Designing a minibinder for a DUF968 domain-containing protein

Our target is a DUF968 domain-containing protein from Flavobacteriaceae.

Target sequence: MKEKRIQSRKHLEFVCSLDCCIKDISCQGPIQAHHLLKPWIGSRGMGMRADDRNAIPLCFYHHAQLHTKYGNEERFFERYFRSPDYGRKLAASLWKKNN

Starting binder: MKSFREKLEEIHKELLELEENVDEPGAKYKLEAILMKLFELIKENEEYKDKLNEAITEEMSPLGINDFDDLDEDDLREAVRNFIDFLEELLKEQ

Backbone model:
């Protein structure tokens, strides 16, 4: 029926311990475990965010910039890394590191 | 040309308006936009940046929130009120 969502506080704490994945001079504020709007694994239920396997480290500034300036993750990552699926690849890599 | 104090007062007004509308769609992203404006305004002031970083961390850490998107309406209302208090404290220093 529905795929079981993975929740892992340990993984989110790990993600929050990393530097912002953008890591430029504009970085400001604490690191967040940003849940991808388009996940690499699993699906988003109605009104739900992607599960914790889809988390990447973004500082407050870049998290806000993604939502307020870009509104589209693929455009955001294309701008910074020339790779619209960068976030999905990073989230998968981070999950596999410790799981 | 707006002074530093005038820009702070505008941000303060934006927070007060947001407090009245925390139940509207996108309210938490509006809070993020307002705080981003504040970071830009204080970017050359290390003391104020440290204080703002601490304030944001306090809103995220005690609830186990690791993503600003996780704030529900009650958490968002409390956060907005706390940032209003933060802004009022900064304004007193001007």
């Amino acid at each position: 029926m529905k795929e079981k969502r993975i929740q892992s506080r340990k993984h989110l704490e790990f993600v929050c311990s990393l530097d912002c994945c953008i890591k430029d001079i504009s970085c400001q504020g604490p690191i967040q475990a940003h849940h991808l709007l388009k996940p690499w694994i699993g699906s988003r239920g109605m009104g739900m965010r992607a599960d914790d396997r889809n988390a990447i480290p973004l500082c407050f500034y870049h998290h806000a910039q993604l939502h307020t300036k870009y509104g589209n993750e693929e455009r955001f990552f294309e701008r910074y890394f020339r790779s619209p699926d960068y976030g999905r690849k990073l989230a998968a890599s981070l999950w596999k590191k410790n799981n | 040309m707006k002074s530093f104090r005038e820009k702070l007062e505008e941000i303060h007004k934006e927070l007060l308006e947001l407090e009245e509308n925390v139940d509207e769609p996108g309210a938490k992203y509006k809070l993020e936009a307002i705080l981003m404006k504040l970071f830009e305004l204080i970017k050359e002031n290390e003391e104020y940046k440290d204080k703002l970083n601490e304030a944001i961390t306090e809103e995220m850490s005690p609830l186990g929130i690791n993503d600003f998107d996780d704030l529900d309406e009650d958490d968002l209302r409390e956060a907005v009120r706390n940032f209003i208090d933060f802004l009022e404290e900064l304004l007193k220093e001007q």

Every structure here is computed, and every verdict on binding comes from a prediction about the interface, not from a measurement.

Mutant 1. Incorporating proline in place of the binder's Ala33 is predicted to reduce affinity. The alanine, in helix 2, rests against the target's Thr68, which proline hardly reaches. Along the same helix, Tyr29, Met36 and Glu40 also lose contacts. Proline has no backbone NH to donate, so it probably distorts this binding helix. The starting design remains the incumbent.

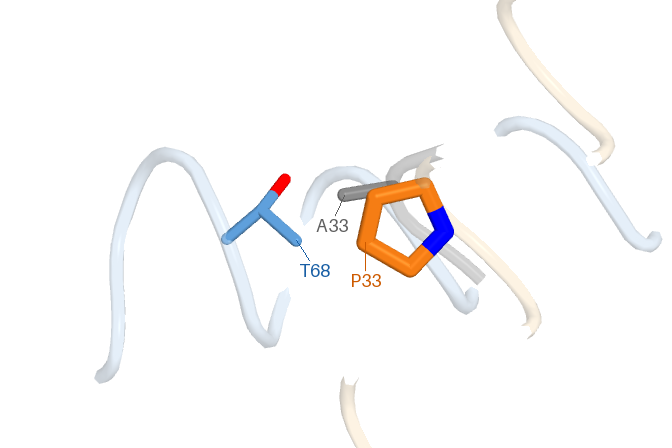
Proline in place of Ala33 beside the target's Thr68, with the old side chain gray, the new one orange and target residues blue. These views use one predicted model apiece and draw its polar contacts as dashes; the description keeps to bonds found in a majority of the models.

Mutant 2. Introduced into this binder, aspartate in place of Glu40 is a large predicted improvement for binding. Either acid, sitting in helix 2, hydrogen-bonds to the target's Tyr61 and lies against it. What is new is that the binder's Phe39 now touches that tyrosine too. Perhaps the shorter side chain lets the helix settle closer, with less flexibility to give up. Asp40 is carried forward.

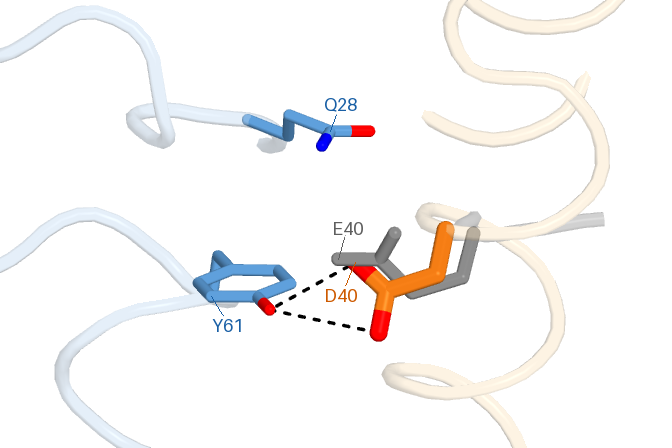
Aspartate in place of Glu40, with the target's Gln28 and Tyr61.

Mutant 3. Carrying valine in place of Ala33, asparagine in place of Asp40, glutamate in place of Lys43 and serine in place of Asp70, the binder is predicted to be much weaker than the incumbent. Val33 loses the target's Thr68, and Asn40 abandons Tyr61 to hydrogen-bond with Gln28. In the binder's loops, Ser70 cannot keep the salt bridge to the target's Arg49, while position 43 has no lasting contact either way. We cannot divide the blame among these mutations, and none is kept.

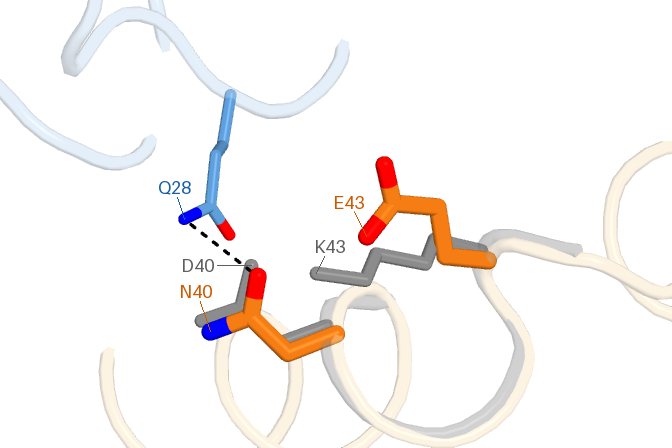
Asparagine in place of Asp40 and glutamate in place of Lys43 near the target's Gln28, with the old binder laid onto the new pose.

Mutant 4. Incorporating isoleucine in place of each of Leu35, Asp40 and Phe68, plus tyrosine in place of Met60, is expected to reduce affinity sharply. In the incumbent, Leu35 and Phe68 press on the target's Phe60, Asp40 holds Tyr61, and Met60 in helix 3 meets Gln32. The mutant cannot be placed reliably on the target, so we have no new contacts to explain the result. The incumbent stands.

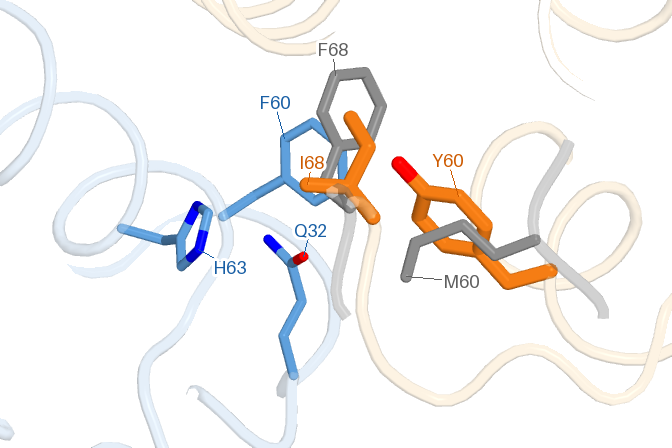
Isoleucine in place of Phe68 and tyrosine in place of Met60, with the target's Gln32, Phe60 and His63.

Mutant 5. Lysine in place of Asp70 is a predicted setback for binding. The aspartate forms a salt bridge with the target's Arg49, whereas lysine puts a positive charge beside that positive arginine. Repulsion is the likely cost. The surrounding binder loop also shifts, with Asn66 leaving the target's Cys16 and Asp67 losing its bond to the His35 backbone. We keep Asp70.

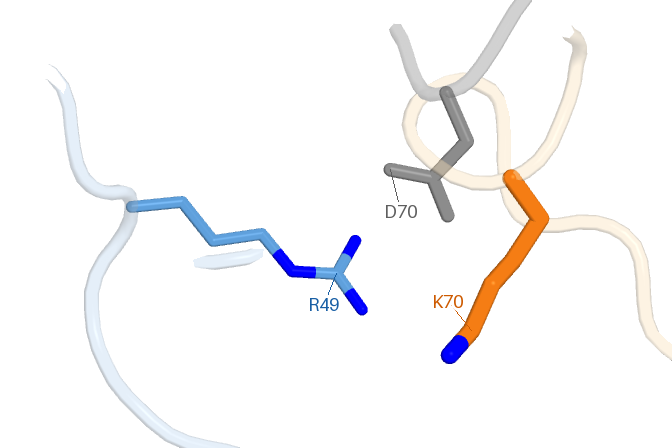
Lysine in place of Asp70, beside the target's Arg49.

Mutant 6. Carrying glutamate in place of Asp67, the binder is probably stronger than the incumbent. In the incumbent model, this loop aspartate hydrogen-bonds to the target's His35 and His63 and pairs with Arg49. Glutamate keeps those partners and adds packing against His34 and His63. Its extra methylene seems to fill the space among the histidines better. Glu67 joins the incumbent.

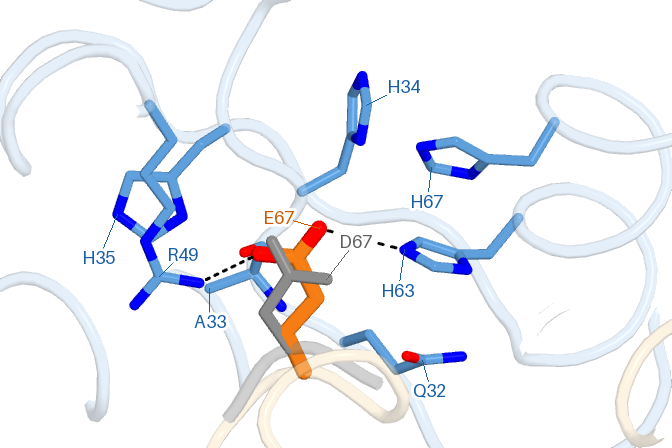
Glutamate in place of Asp67, among the target's His34, His35, Arg49 and His63.

Mutant 7. Incorporating methionine in place of Glu32 is predicted to boost affinity. From helix 2, the glutamate lies on the target's Phe60 and Ala64 and hydrogen-bonds to His63. Methionine gives up that bond but packs against all of these, and His67 as well. A flexible, nonpolar side chain plausibly suits these ring faces better than a charge that must shed water. Met32 is carried forward.

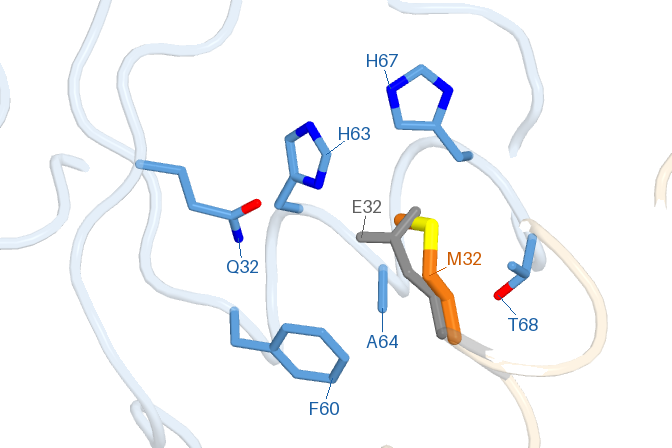
Methionine in place of Glu32, with the target's Phe60, His63, Ala64 and His67.

Mutant 8. Introduced together, leucine in place of Phe39, histidine in place of Asn53 and asparagine in place of both Asp69 and Asp70 are a major predicted setback. Leu39 keeps the target's Gln28 and Phe60 but misses Gly29 and Tyr61, and the binder's Asp40 lets go of Tyr61 too. Asn70 loses Arg49, and position 69 loses an already faint contact. His53, in helix 3, gains a bond to the target's Gly29 backbone and touches Pro30, apparently without compensating. The individual effects are unresolved, and the incumbent stays.

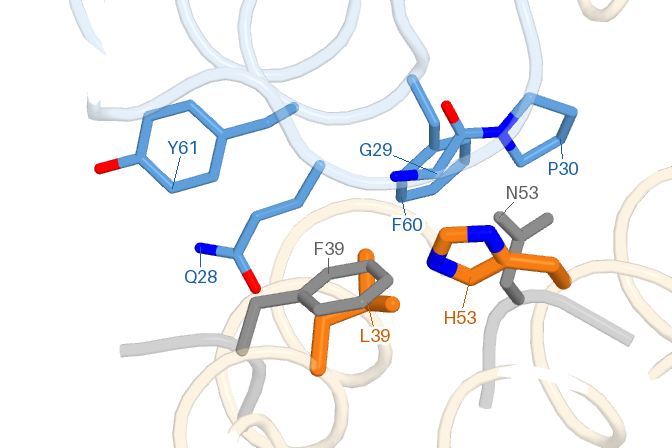
Leucine in place of Phe39 and histidine in place of Asn53, with the target's Gln28, Gly29, Pro30, Phe60 and Tyr61.

Mutant 9. With aspartate back in place of Glu67, the binder is probably weaker than the incumbent. The hydrogen bonds to the target's His35 and His63 survive, but the packing on His34 and the salt bridge to Arg49 do not. As in mutant 6, the longer acid seems to fit this spot better, so Glu67 stays.

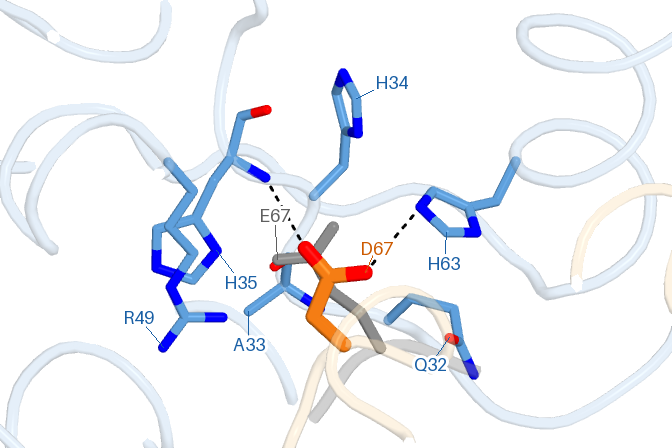
Aspartate in place of Glu67, with the target's His34, His35, Arg49 and His63.

Mutant 10. Incorporating histidine in place of Asp70 is expected to reduce affinity greatly. Histidine still touches the target's Arg49 and even hydrogen-bonds to it, but the salt bridge is gone. The binder's Asn66 also slips off Leu12 and Cys16. Alongside the lysine result, this suggests that a hydrogen bond is no substitute for negative charge here. We retain Asp70.

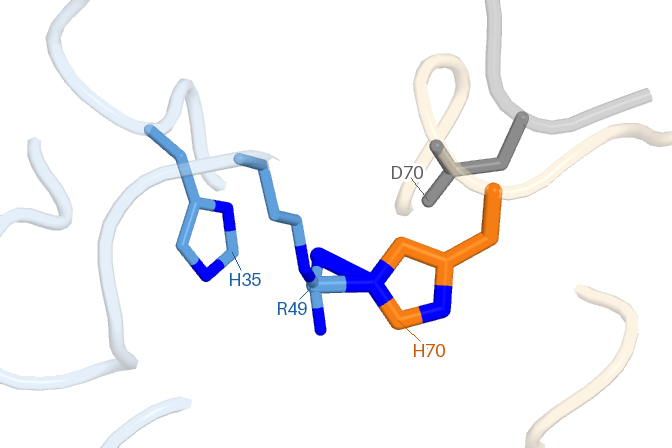
Histidine in place of Asp70, with the target's His35 and Arg49.

Mutant 11. Serine in place of Met36, valine in place of Ile56 and glutamate in place of both Asp40 and Asp70 add up to a large predicted setback. Met36, in helix 2, spans the target's Tyr61, Ala64, Gln65 and Lys69, while little serine reaches only Tyr61. Glu40 merely grazes that tyrosine, Glu70 touches Arg49 without a salt bridge, and Val56 keeps the isoleucine's partners. Mutant 2 makes Glu40 a suspect, but the other losses could matter as well. The incumbent is unchanged.

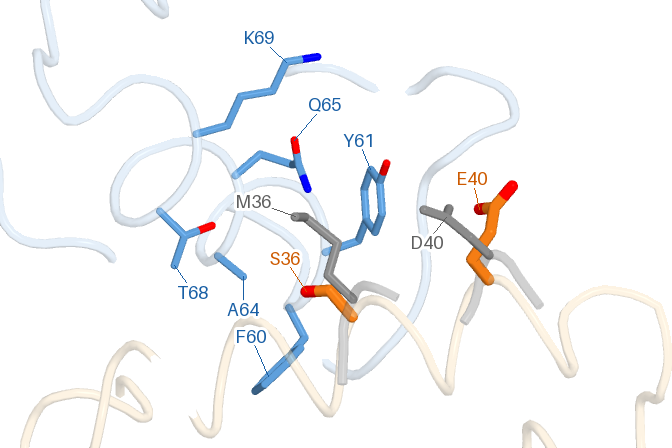
Serine in place of Met36 and glutamate in place of Asp40, with the target's Tyr61, Ala64, Gln65 and Lys69.

Mutant 12. Carrying histidine in place of Phe39, the binder is predicted to be far weaker than the incumbent. The phenylalanine reaches from helix 2 to the target's Gln28, Gly29, Phe60 and Tyr61. With histidine, no dependable model of the complex emerges. We can only infer that a smaller, more polar ring serves this aromatic patch poorly. Phe39 stays.

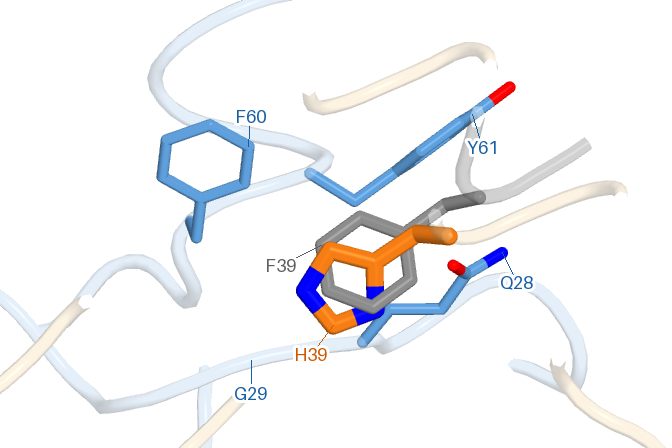
Histidine in place of Phe39, with the target's Gln28, Gly29, Phe60 and Tyr61.

Mutant 13. Incorporating glutamine in place of Met32 is predicted to reduce affinity. Glutamine behaves like the original glutamate, hydrogen-bonding to the target's His63 and giving up the packing on His63 and His67. Since it is neutral, removing the charge is apparently not enough, and methionine's nonpolar surface is the likelier advantage. We keep Met32.

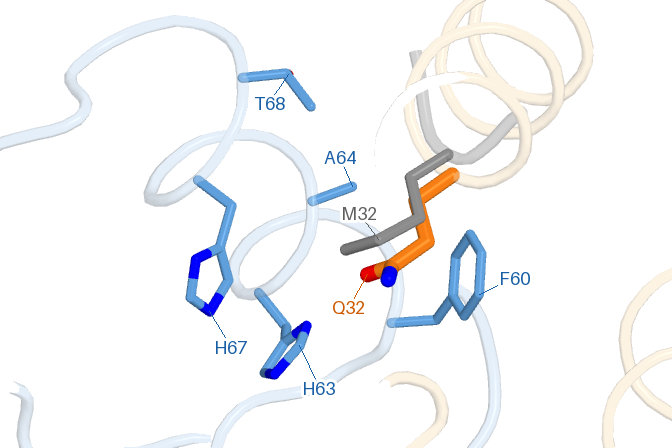
Glutamine in place of Met32, with the target's Phe60, His63, Ala64 and His67.

Mutant 14. Introduced into this binder, glutamine in place of Tyr29 is a predicted setback. The tyrosine, in helix 2, lies against the target's His67, whereas glutamine only brushes His67 and Thr68. The binder's Met32 also loses His63. A broad ring probably covers the histidine better than a slender amide can, and Tyr29 remains.

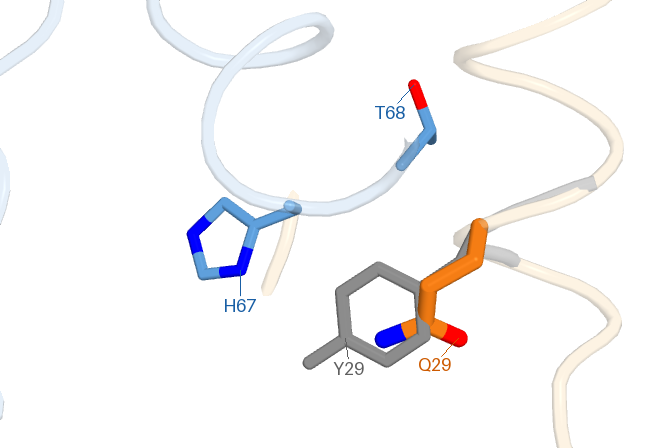
Glutamine in place of Tyr29, with the target's His67 and Thr68.

Mutant 15. Carrying leucine in place of Ile56, the binder is probably weaker than the incumbent. Both isomers reach from helix 3 to the target's Pro30 and Phe60. Elsewhere in the binder, Asn53 trades packing for hydrogen bonds, and Met32 loses the target's His67. Side-chain shape may matter, but the contacts do not clearly explain this result. Ile56 stays.

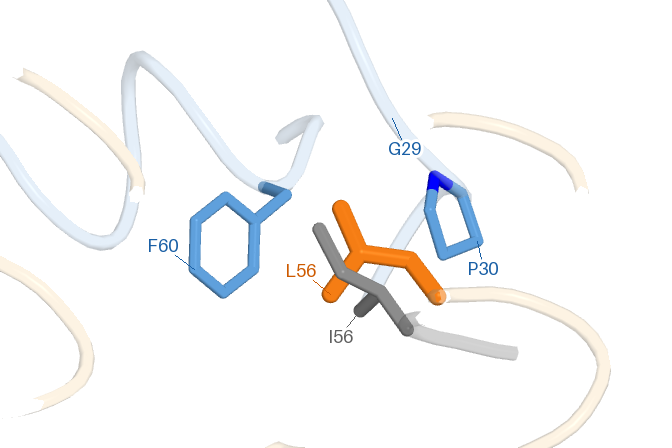
Leucine in place of Ile56, with the target's Gly29, Pro30 and Phe60.

Mutant 16. Incorporating threonine in place of Asn53, tyrosine in place of Asn66, asparagine in place of Glu67 and leucine in place of Asp69 is predicted to boost affinity. In the loop, Tyr66 keeps the asparagine's contacts with the target's Leu12, Cys16 and Ala33 backbone, extends to Arg9, and hydrogen-bonds to Glu13. Leu69 settles against His63 and His67, which aspartate scarcely reached, and Thr53 stays on Gly29. Asn67 gives up the glutamate's histidine contacts and salt bridge, bonding instead to the target's Ala33 backbone. Broader packing may outweigh that loss, though no single mutation can take the credit. The whole set is kept.

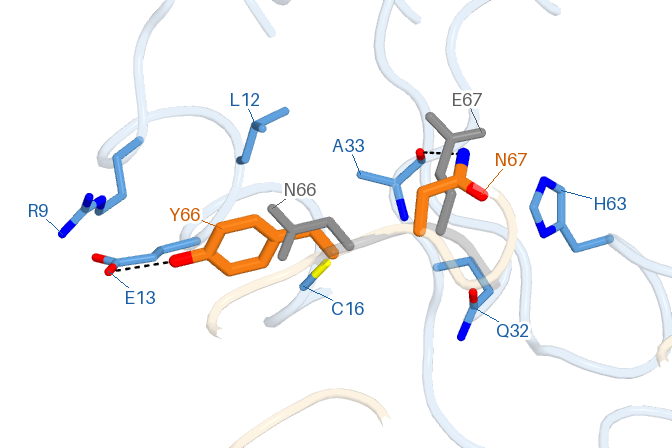
Tyrosine in place of Asn66 and asparagine in place of Glu67, with the target's Arg9, Leu12, Glu13, Cys16 and Ala33.

That mutant is our best design overall. It differs from the start by Met32, Asp40, Thr53, Tyr66, Asn67 and Leu69, and it is predicted to bind far better, with a confidently modelled interface.

Final binder: MKSFREKLEEIHKELLELEENVDEPGAKYKLMAILMKLFDLIKENEEYKDKLTEAITEEMSPLGIYNFLDLDEDDLREAVRNFIDFLEELLKEQ

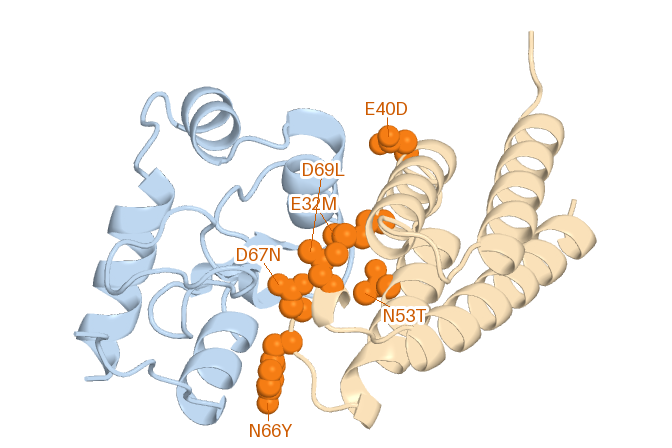
The final complex, with the target pale blue, the binder pale orange and the side chains that differ from the start as orange spheres.

So what does this target want? Along binder helix 2, the predictions favor an aromatic ring at 29, methionine at 32, alanine at 33, phenylalanine at 39 and the short acid, aspartate, at 40. These cover the target helix that carries Phe60, Tyr61 and His67, with isoleucine at 56 joining from helix 3. Leu35, Met36, Met60 and Phe68 also line the interface, though they were never changed alone.

In the binder's loop, the predictions favor aspartate at 70, facing the target's Arg49. At 67 they prefer glutamate to aspartate, yet asparagine is accommodated in the best combination, alongside Thr53 and the larger side chains of Tyr66 and Leu69. They argue against proline at 33, polar replacements at 29, 32 and 39, the longer acid at 40, leucine at 56, and giving up the salt bridge at 70.